# Nanobody substitutions against MopA

A binder for this site on the molybdenum-pterin-binding protein MopA, from Thermodesulfobacteriota, had to satisfy mixed chemistry: helices bearing both charged and hydrophobic side chains, beside a polar loop with exposed backbone.

Target sequence, possibly a single domain: MSNKKFDMSGKLFIHMEDGKPLDFESIDLLEQVGIHGSIARTAREIGISYPKVWHTIDYLNRLSEKPLVVKSAGGRGGGGGTTLTEEGRKFLKRYRSIQRTHMRFIRQMEDRFFMK

Starting nanobody: QVQLQESGGGLVQAGGSLRLSCTASGRISLSYVMGWFRQAPGKDREFVAAILWSNGVTDNAGSVKGRFTISRDNAKNTVYLQMNSLKPEDTAVYYCAANPNGYTTRPRLYDYWGQGTQVTVSS

Predicted structure:
Amino acid sequence: MSNKKFDMSGKLFIHMEDGKPLDFESIDLLEQVGIHGSIARTAREIGISYPKVWHTIDYLNRLSEKPLVVKSAGGRGGGGGTTLTEEGRKFLKRYRSIQRTHMRFIRQMEDRFFMK
Amino acid sequence: QVQLQESGGGLVQAGGSLRLSCTASGRISLSYVMGWFRQAPGKDREFVAAILWSNGVTDNAGSVKGRFTISRDNAKNTVYLQMNSLKPEDTAVYYCAANPNGYTTRPRLYDYWGQGTQVTVSS
């Protein structure tokens, strides 16, 4: 195979059991809810409607064997909060590890077989 | 549509550090791959590092691993390249690039490019 005329790129799709792909927006929303501690604050900070953030998080929680986030009753600073569970943190770590491995694979294949 | 502008280049002595910035105007989709490339005089443009905009996962060329770190700040629509332990062979024009179509190290597949910023490392 001539490597002068060929280049490679790749996207990795992870599908949930209902067949839908786990999209980047859903993963980012989950991480941001964990950072901000609040669905409402996440919605304001990202500029996305509260119902959209809520439904995305609820959807991920329902498809997971254990909850990825939990609500806390009005904690420090008033108002109820939302935090990542240990399972939520493990899920994000696993997702990132898979993505990093895929990126490294693409680079290695380009270096080995396609790039010069 | 995305327009990219690099800054932070300059002259530095070997062993020194520089931090490059790339600010995007326009909307960066979470599916984008952002990257840094460099071109030394008389050479082809080569991959330096990339970051997935959505989750911050990165990959680096072997030649800069452990010395260069790509990062991002979503709120500022900005990608950074922290360059440490600089060597004269790092002298090049550094380009920021963006690709909505998957991860690759190939410059030809990146859709959007900045104008470049010169980095010169003196011995």
């Amino acid at each position: 195979m001539s490597n002068k005329k060929f280049d490679m790129s790749g996207k990795l799709f992870i599908h949930m059991e209902d067949g839908k792909p786990l999209d980047f927006e859903s993963i980012d929303l989950l991480e941001q809810v964990g950072i901000h501690g609040s669905i409402a604050r996440t919605a304001r900070e990202i500029g996305i409607s509260y119902p959209k953030v809520w439904h995305t998080i609820d959807y991920l929680n329902r498809l997971s064997e254990k909850p990825l986030v939990v609500k806390s009753a009005g904690g420090r600073g008033g108002g109820g909060g939302t935090t990542l569970t240990e399972e939520g943190r493990k899920f994000l770590k696993r997702y990132r590890s898979i993505q990093r491995t895929h990126m490294r694979f693409i680079r290695q294949m380009e270096d080995r077989f396609f790039m010069k | 549509q995305v327009q990219l502008q690099e800054s932070g280049g300059g002259l530095v002595q070997a062993g020194g550090s520089l931090r490059l910035s790339c600010t995007a105007s326009g909307r960066i989709s979470l599916s984008y791959v952002m990257g840094w490339f460099r071109q030394a005089p008389g050479k082809d443009r080569e991959f330096v590092a990339a970051i997935l905009w959505s989750n911050g996962v990165t990959d680096n060329a072997g030649s800069v691993k452990g010395r260069f770190t790509i990062s991002r700040d979503n709120a500022k629509n900005t990608v950074y390249l922290q360059m440490n332990s600089l060597k004269p062979e790092d002298t090049a024009v550094y380009y920021c690039a963006a690709n909505p179509n998957g991860y690759t190290t190939r410059p030809r597949l990146y859709d959007y490019w900045g104008q470049g910023t010169q980095v010169t490392v003196s011995s």

All structures and outcomes here were model predictions, with no experimental test. Numbering ran sequentially along each chain, not by an antibody scheme.

At the outset, the binder's CDR1 lay against target E25 and D28, and CDR2 covered target F24 and the helix from R96 to R107. CDR3 reached that helix and the target's D7–K11 loop. Each step modified the reference, meaning the best design so far, and was compared with it.

## S31→H/T105→Q/R108→H

Binder S31 had no steady contact, T105 packed on target R107 and hydrogen-bonded to E110, and binder R108 formed a salt bridge with target D7. The combination was predicted to be severely damaging, and no reliable pose emerged. Histidine, being mostly neutral, would replace the arginine's charge poorly, although any of the substitutions could have been responsible.

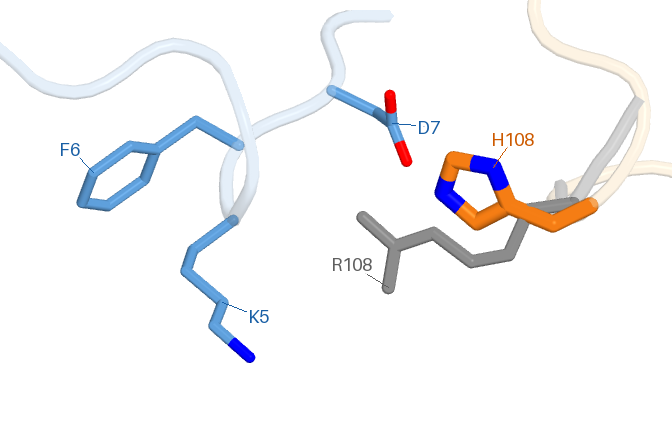
R108→H near target K5, F6 and D7, overlaid on the earlier pose, with the old side chain gray, the new one orange and target residues blue. These views use one predicted model apiece and draw its polar contacts as dashes; the text follows the consensus of the predictions, so the two can differ.

## L30→I/S54→L

In the binder, L30 rested on target E25 and D28, and S54 on target F24. This variant ranked worse. I30 retained only E25, while L54 moved to target D28 and I46. Binder N55 gained a hydrogen bond to D28, but L52 lost target Q99. The altered shapes may have shifted both loops.

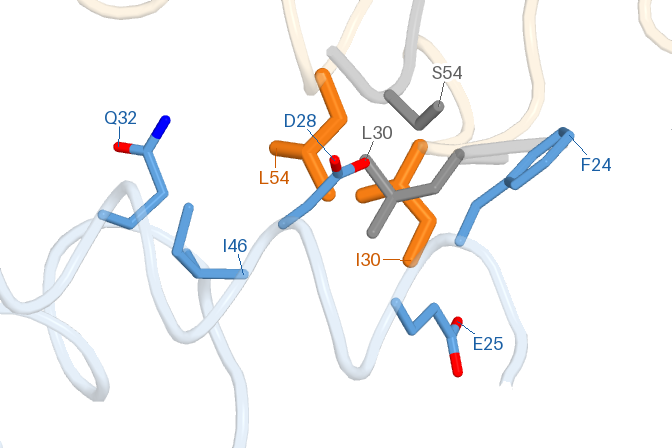
S54→L and L30→I with target F24, E25, D28, Q32 and I46.

## G102→D/T105→R/R108→N

Binder G102 grazed target S9, G10 and K11, while T105 held target R107 and E110, and R108 paired with target D7. The result was computed to be strongly unfavorable, leaving the binder's placement uncertain. Possible causes included losing the salt bridge and putting an arginine beside the target's positive R107.

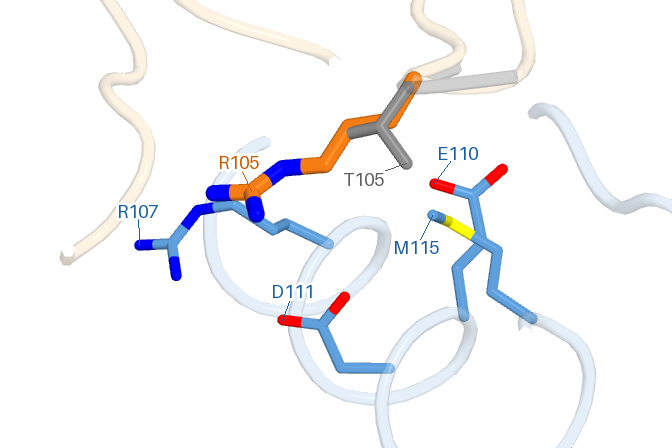
T105→R overlaid on the earlier pose, with target R107, E110, D111 and M115.

## A50→S/R108→H

Binder A50 lightly touched target M103, and R108 supplied the salt bridge to target D7. The pair ranked far worse and gave no dependable pose. The recurrence of R108 replacement suggested that its charge mattered, though it was never changed alone.

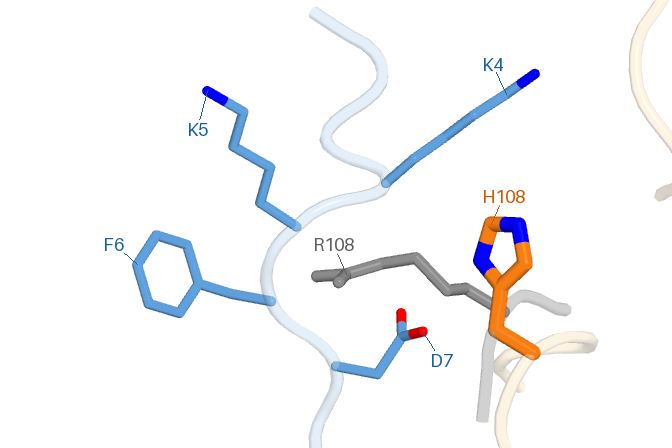
R108→H beside target K4, K5, F6 and D7.

## S31→V/G102→Y

Binder S31 lacked a stable partner, and G102 skimmed the target's S9–K11 stretch. These substitutions were predicted to be tolerated, ranking about level with the reference, which was retained.

V31 also found no partner. Y102 packed on target S9, and binder R106 reached target F114. Meanwhile, binder Y103 and T104 lost hydrogen bonds to the backbone of target G10 and M8, and T104 left S9. Gains and losses may have canceled.

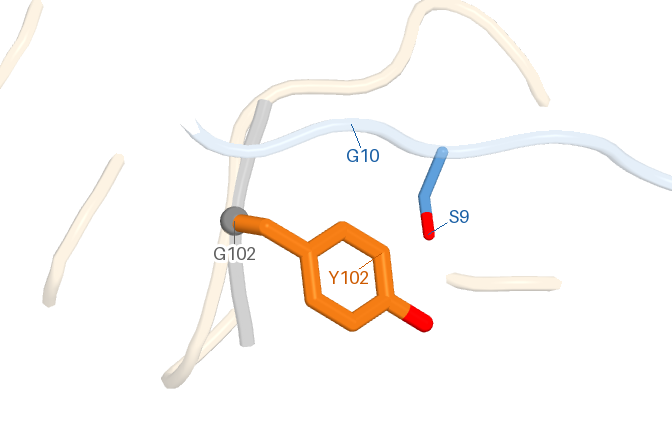
G102→Y by target S9 and G10, with the old binder overlaid on the new pose.

## L30→T/L52→F/T104→V

Binder L30 contacted target E25 and D28, and L52 covered target Q99 and M103. Binder T104 packed on target S9 and hydrogen-bonded to E110 and the M8 backbone. Together the changes were computed to be highly unfavorable, with no trustworthy pose. Valine removed a hydrogen-bonding hydroxyl and phenylalanine added bulk, but their effects could not be separated from that of the smaller T30.

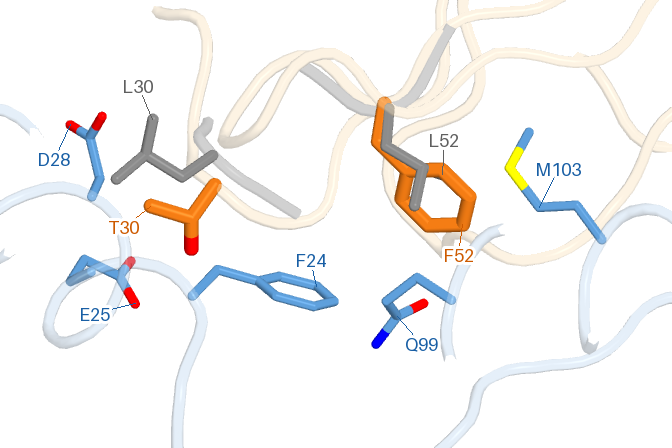
L30→T and L52→F overlaid on the earlier pose, with target F24, E25, D28, Q99 and M103.

## L30→Y/Y103→L/L109→I

Binder L30 lay on target E25 and D28, and L109 on target D7. Binder Y103 packed against target M103 and I106 and made a backbone hydrogen bond with G10. The variant ranked much worse and could not be placed with confidence. Leucine may have covered the hydrophobic patch less fully than the ring, though the other changes could also have contributed.

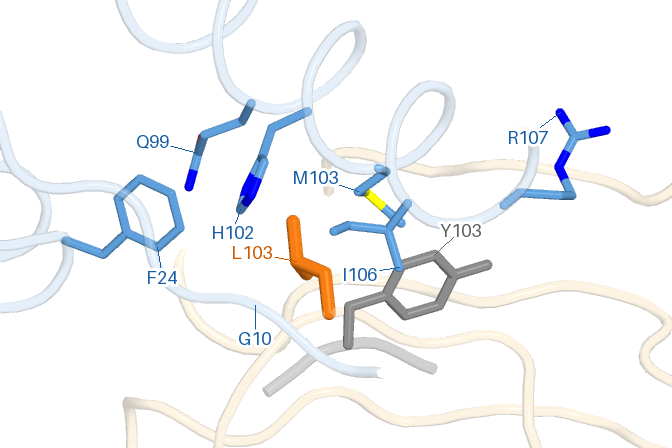
Y103→L with target G10, F24, Q99, H102, M103, I106 and R107.

## S54→G

Binder S54, in CDR2, packed against target F24. Removing its side chain was predicted to be advantageous, and the variant became the reference.

The G54 backbone hydrogen-bonded to target Q32, and neighboring N55 to target D28. In CDR1, L30 gained target L29 and S31 gained target E25. Glycine's small size and backbone freedom probably let the loop settle closer, consistent with the poorer showing of the variant carrying leucine here.

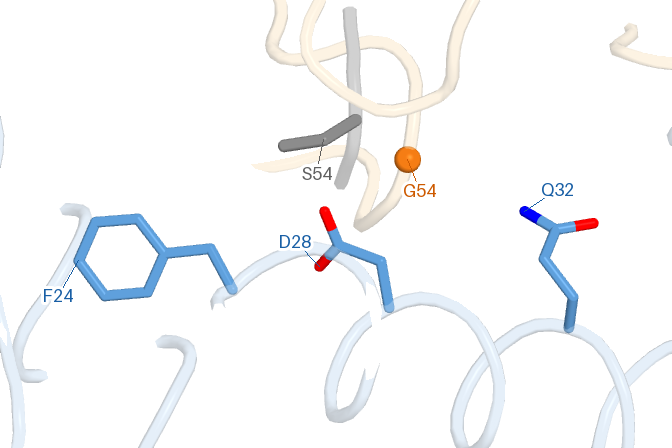
S54→G with target F24, D28 and Q32.

## T58→S/Y110→W/D111→N

Binder T58 brushed target R100 and M103, whereas binder Y110 and D111 made no lasting contact. The set ranked better and was carried forward.

The new side chains engaged the target no more than the old. Elsewhere, binder R108 gained a hydrogen bond to the target K4 backbone, and L30 packed on target E25. Binder S31, Y103 and T104 lost their contacts with target E25, G10 and S9, respectively. These shifts did not clearly explain the gain.

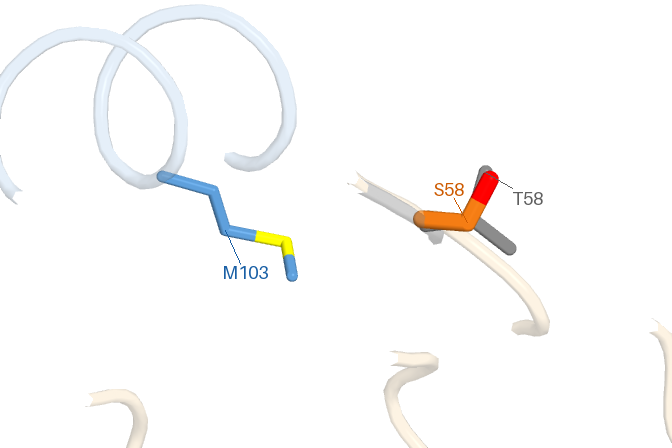
T58→S beside target M103.

## L30→F/V57→F/L109→T

Binder L30 now touched target E25, D28, L29, Q32 and I46. Binder V57 sat against target R96, Q99, R100 and M103, and L109 against target D7. The substitutions were predicted to be very damaging.

F30 kept the same partners, but F57 lost M103 and T109 hardly reached D7. Binder G54 and N55 lost their bonds to target Q32 and D28, and framework F47 left target R107. New hydrogen bonds to target Q99, K11 and S9 did not compensate. The larger rings may have displaced the binder.

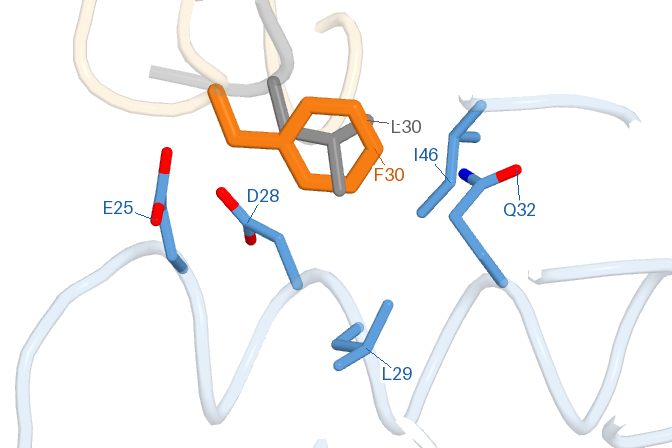
L30→F among target E25, D28, L29, Q32 and I46.

## S31→T/V33→I

In CDR1, S31 only grazed target E25, and V33 had no steady contact. This pair was computed to be favorable and became the reference.

T31 packed on E25, while I33 stayed off the target. Binder Y103 regained its backbone bond with target G10 and T104 its packing on target S9, although V57 lost target M103. Each substitution added a carbon, perhaps improving contact at 31 or internal support at 33.

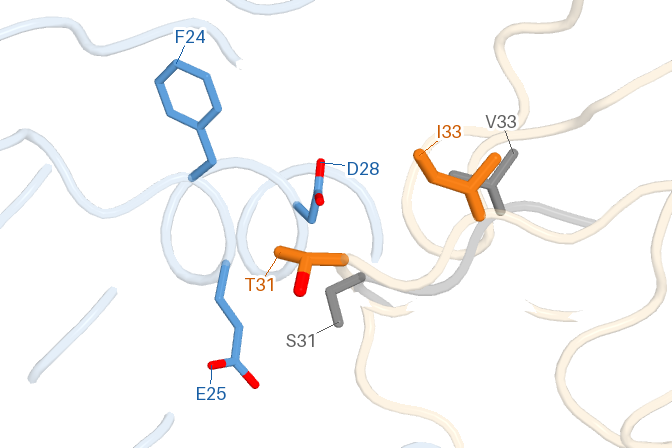
S31→T and V33→I with target F24, E25 and D28.

## V57→L

Binder V57 packed on target R96, Q99 and R100. Leucine in its place ranked far worse.

L57 lost R100, and binder F47, L52 and D59 lost packing on target R107, Q99 and M103, respectively. Binder N55 gained a bond to target Q99, and L109 touched target M8. The longer side chain probably propped this face of the nanobody away from the helix.

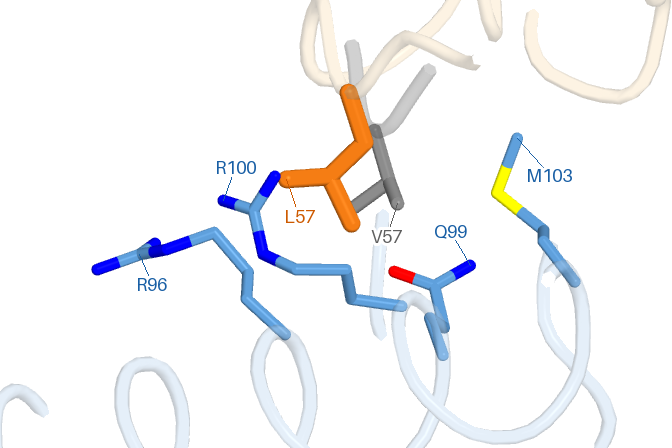
V57→L against target R96, Q99, R100 and M103.

## A50→L

Binder A50 made only glancing contact with target M103. The substitution was computed to be unfavorable.

L50 engaged M103 no better. Binder F47 and D59 lost packing on target R107, V57 traded target Q99 for M103, and N55 reached target Y95. Binder R106 also approached the like-charged target K116. The extra bulk seemingly disturbed its neighbors without adding useful contact.

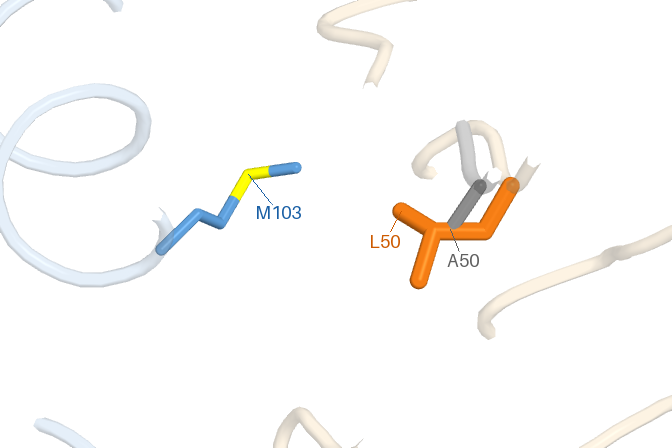
A50→L beside target M103.

## T104→V

Binder T104 hydrogen-bonded to target E110 and the M8 backbone while packing on S9. Valine was predicted to be severely damaging.

V104 kept the S9 packing but lost the hydrogen bonds, and binder N55 gained contact with target Y95. Because valine nearly matches threonine in shape, the missing hydroxyl was the likely cause.

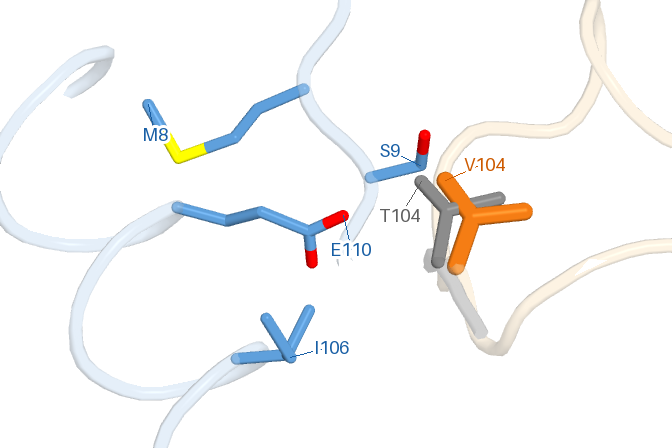
T104→V with target M8, S9, I106 and E110.

## L30→Y

Binder L30 nestled against target D28, L29, Q32 and I46. With tyrosine there, the design ranked much worse.

Y30 gave up those partners and touched only target E25. The long, hydroxyl-tipped ring apparently could not occupy the spot that suited leucine.

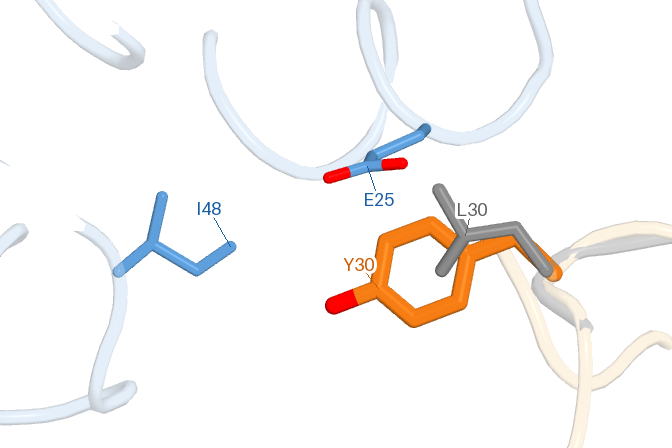
L30→Y near target E25 and I48, with the old binder overlaid on the new pose.

## T31→K/V57→Y

Binder T31 rested on target E25, and V57 on target R96, Q99 and R100. The pair was computed to be strongly unfavorable.

K31 made no steady contact despite the nearby acid, and Y57 shifted to target R100 and M103. Binder F47 and D59 lost packing on target R107 and M103. Binder S29, N55 and L109 gained contacts with target E25, Q99 and M8. Every variant enlarging position 57 had pulled F47 off R107, suggesting limited room, though lysine may also have contributed.

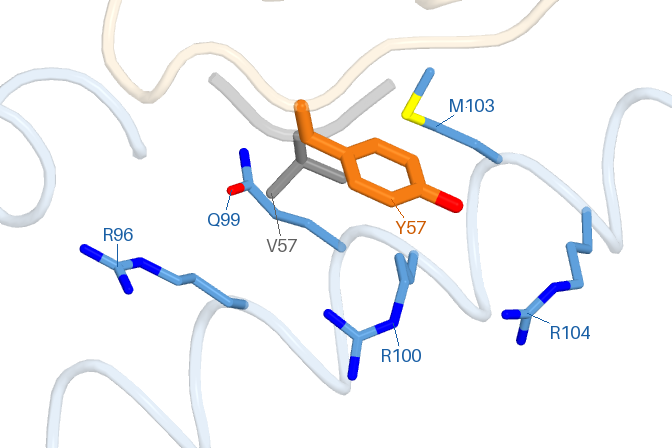
V57→Y with target R96, Q99, R100, M103 and R104.

## Final design and target preferences

The best design carried S31→T/V33→I/S54→G/T58→S/Y110→W/D111→N. It ranked far better than the start, with a confidently predicted interface.

Final sequence: QVQLQESGGGLVQAGGSLRLSCTASGRISLTYIMGWFRQAPGKDREFVAAILWGNGVSDNAGSVKGRFTISRDNAKNTVYLQMNSLKPEDTAVYYCAANPNGYTTRPRLWNYWGQGTQVTVSS

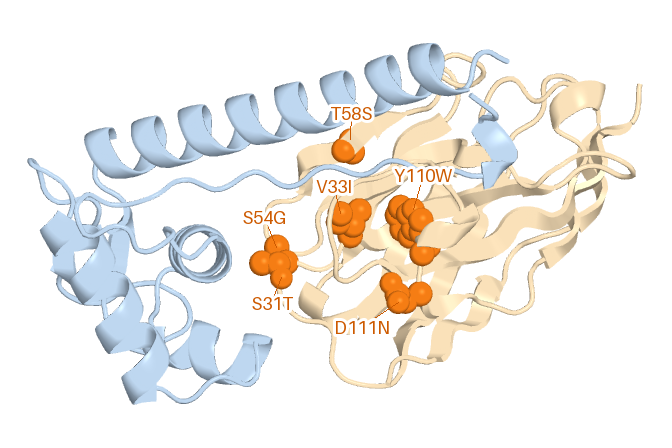
The final complex, with the target pale blue, the binder pale orange and side chains differing from the start as orange spheres.

The predictions favored compact side chains against the target's helices: binder L30 by target L29 and I46, G54 offering its backbone to target Q32, V57 along target R96–R100, and a small residue at binder 50. Binder T31 on target E25 was favored together with I33.

In CDR3, the clearest preference was for the hydroxyl of T104, bonding to target E110 and the M8 backbone. Other contacts persisted without being tested singly. Binder T105 bonded to target E110, binder R106 and R108 paired with target D7, and binder D59 paired with target R107, beside F47. Binder L52 and Y103 covered target M103.

The predictions argued against extra bulk at binder 50 and 57, tyrosine at 30, and loss of the hydroxyl at 104. Less conclusively, they disfavored a large residue at 54 and removal of the positive charge at 108.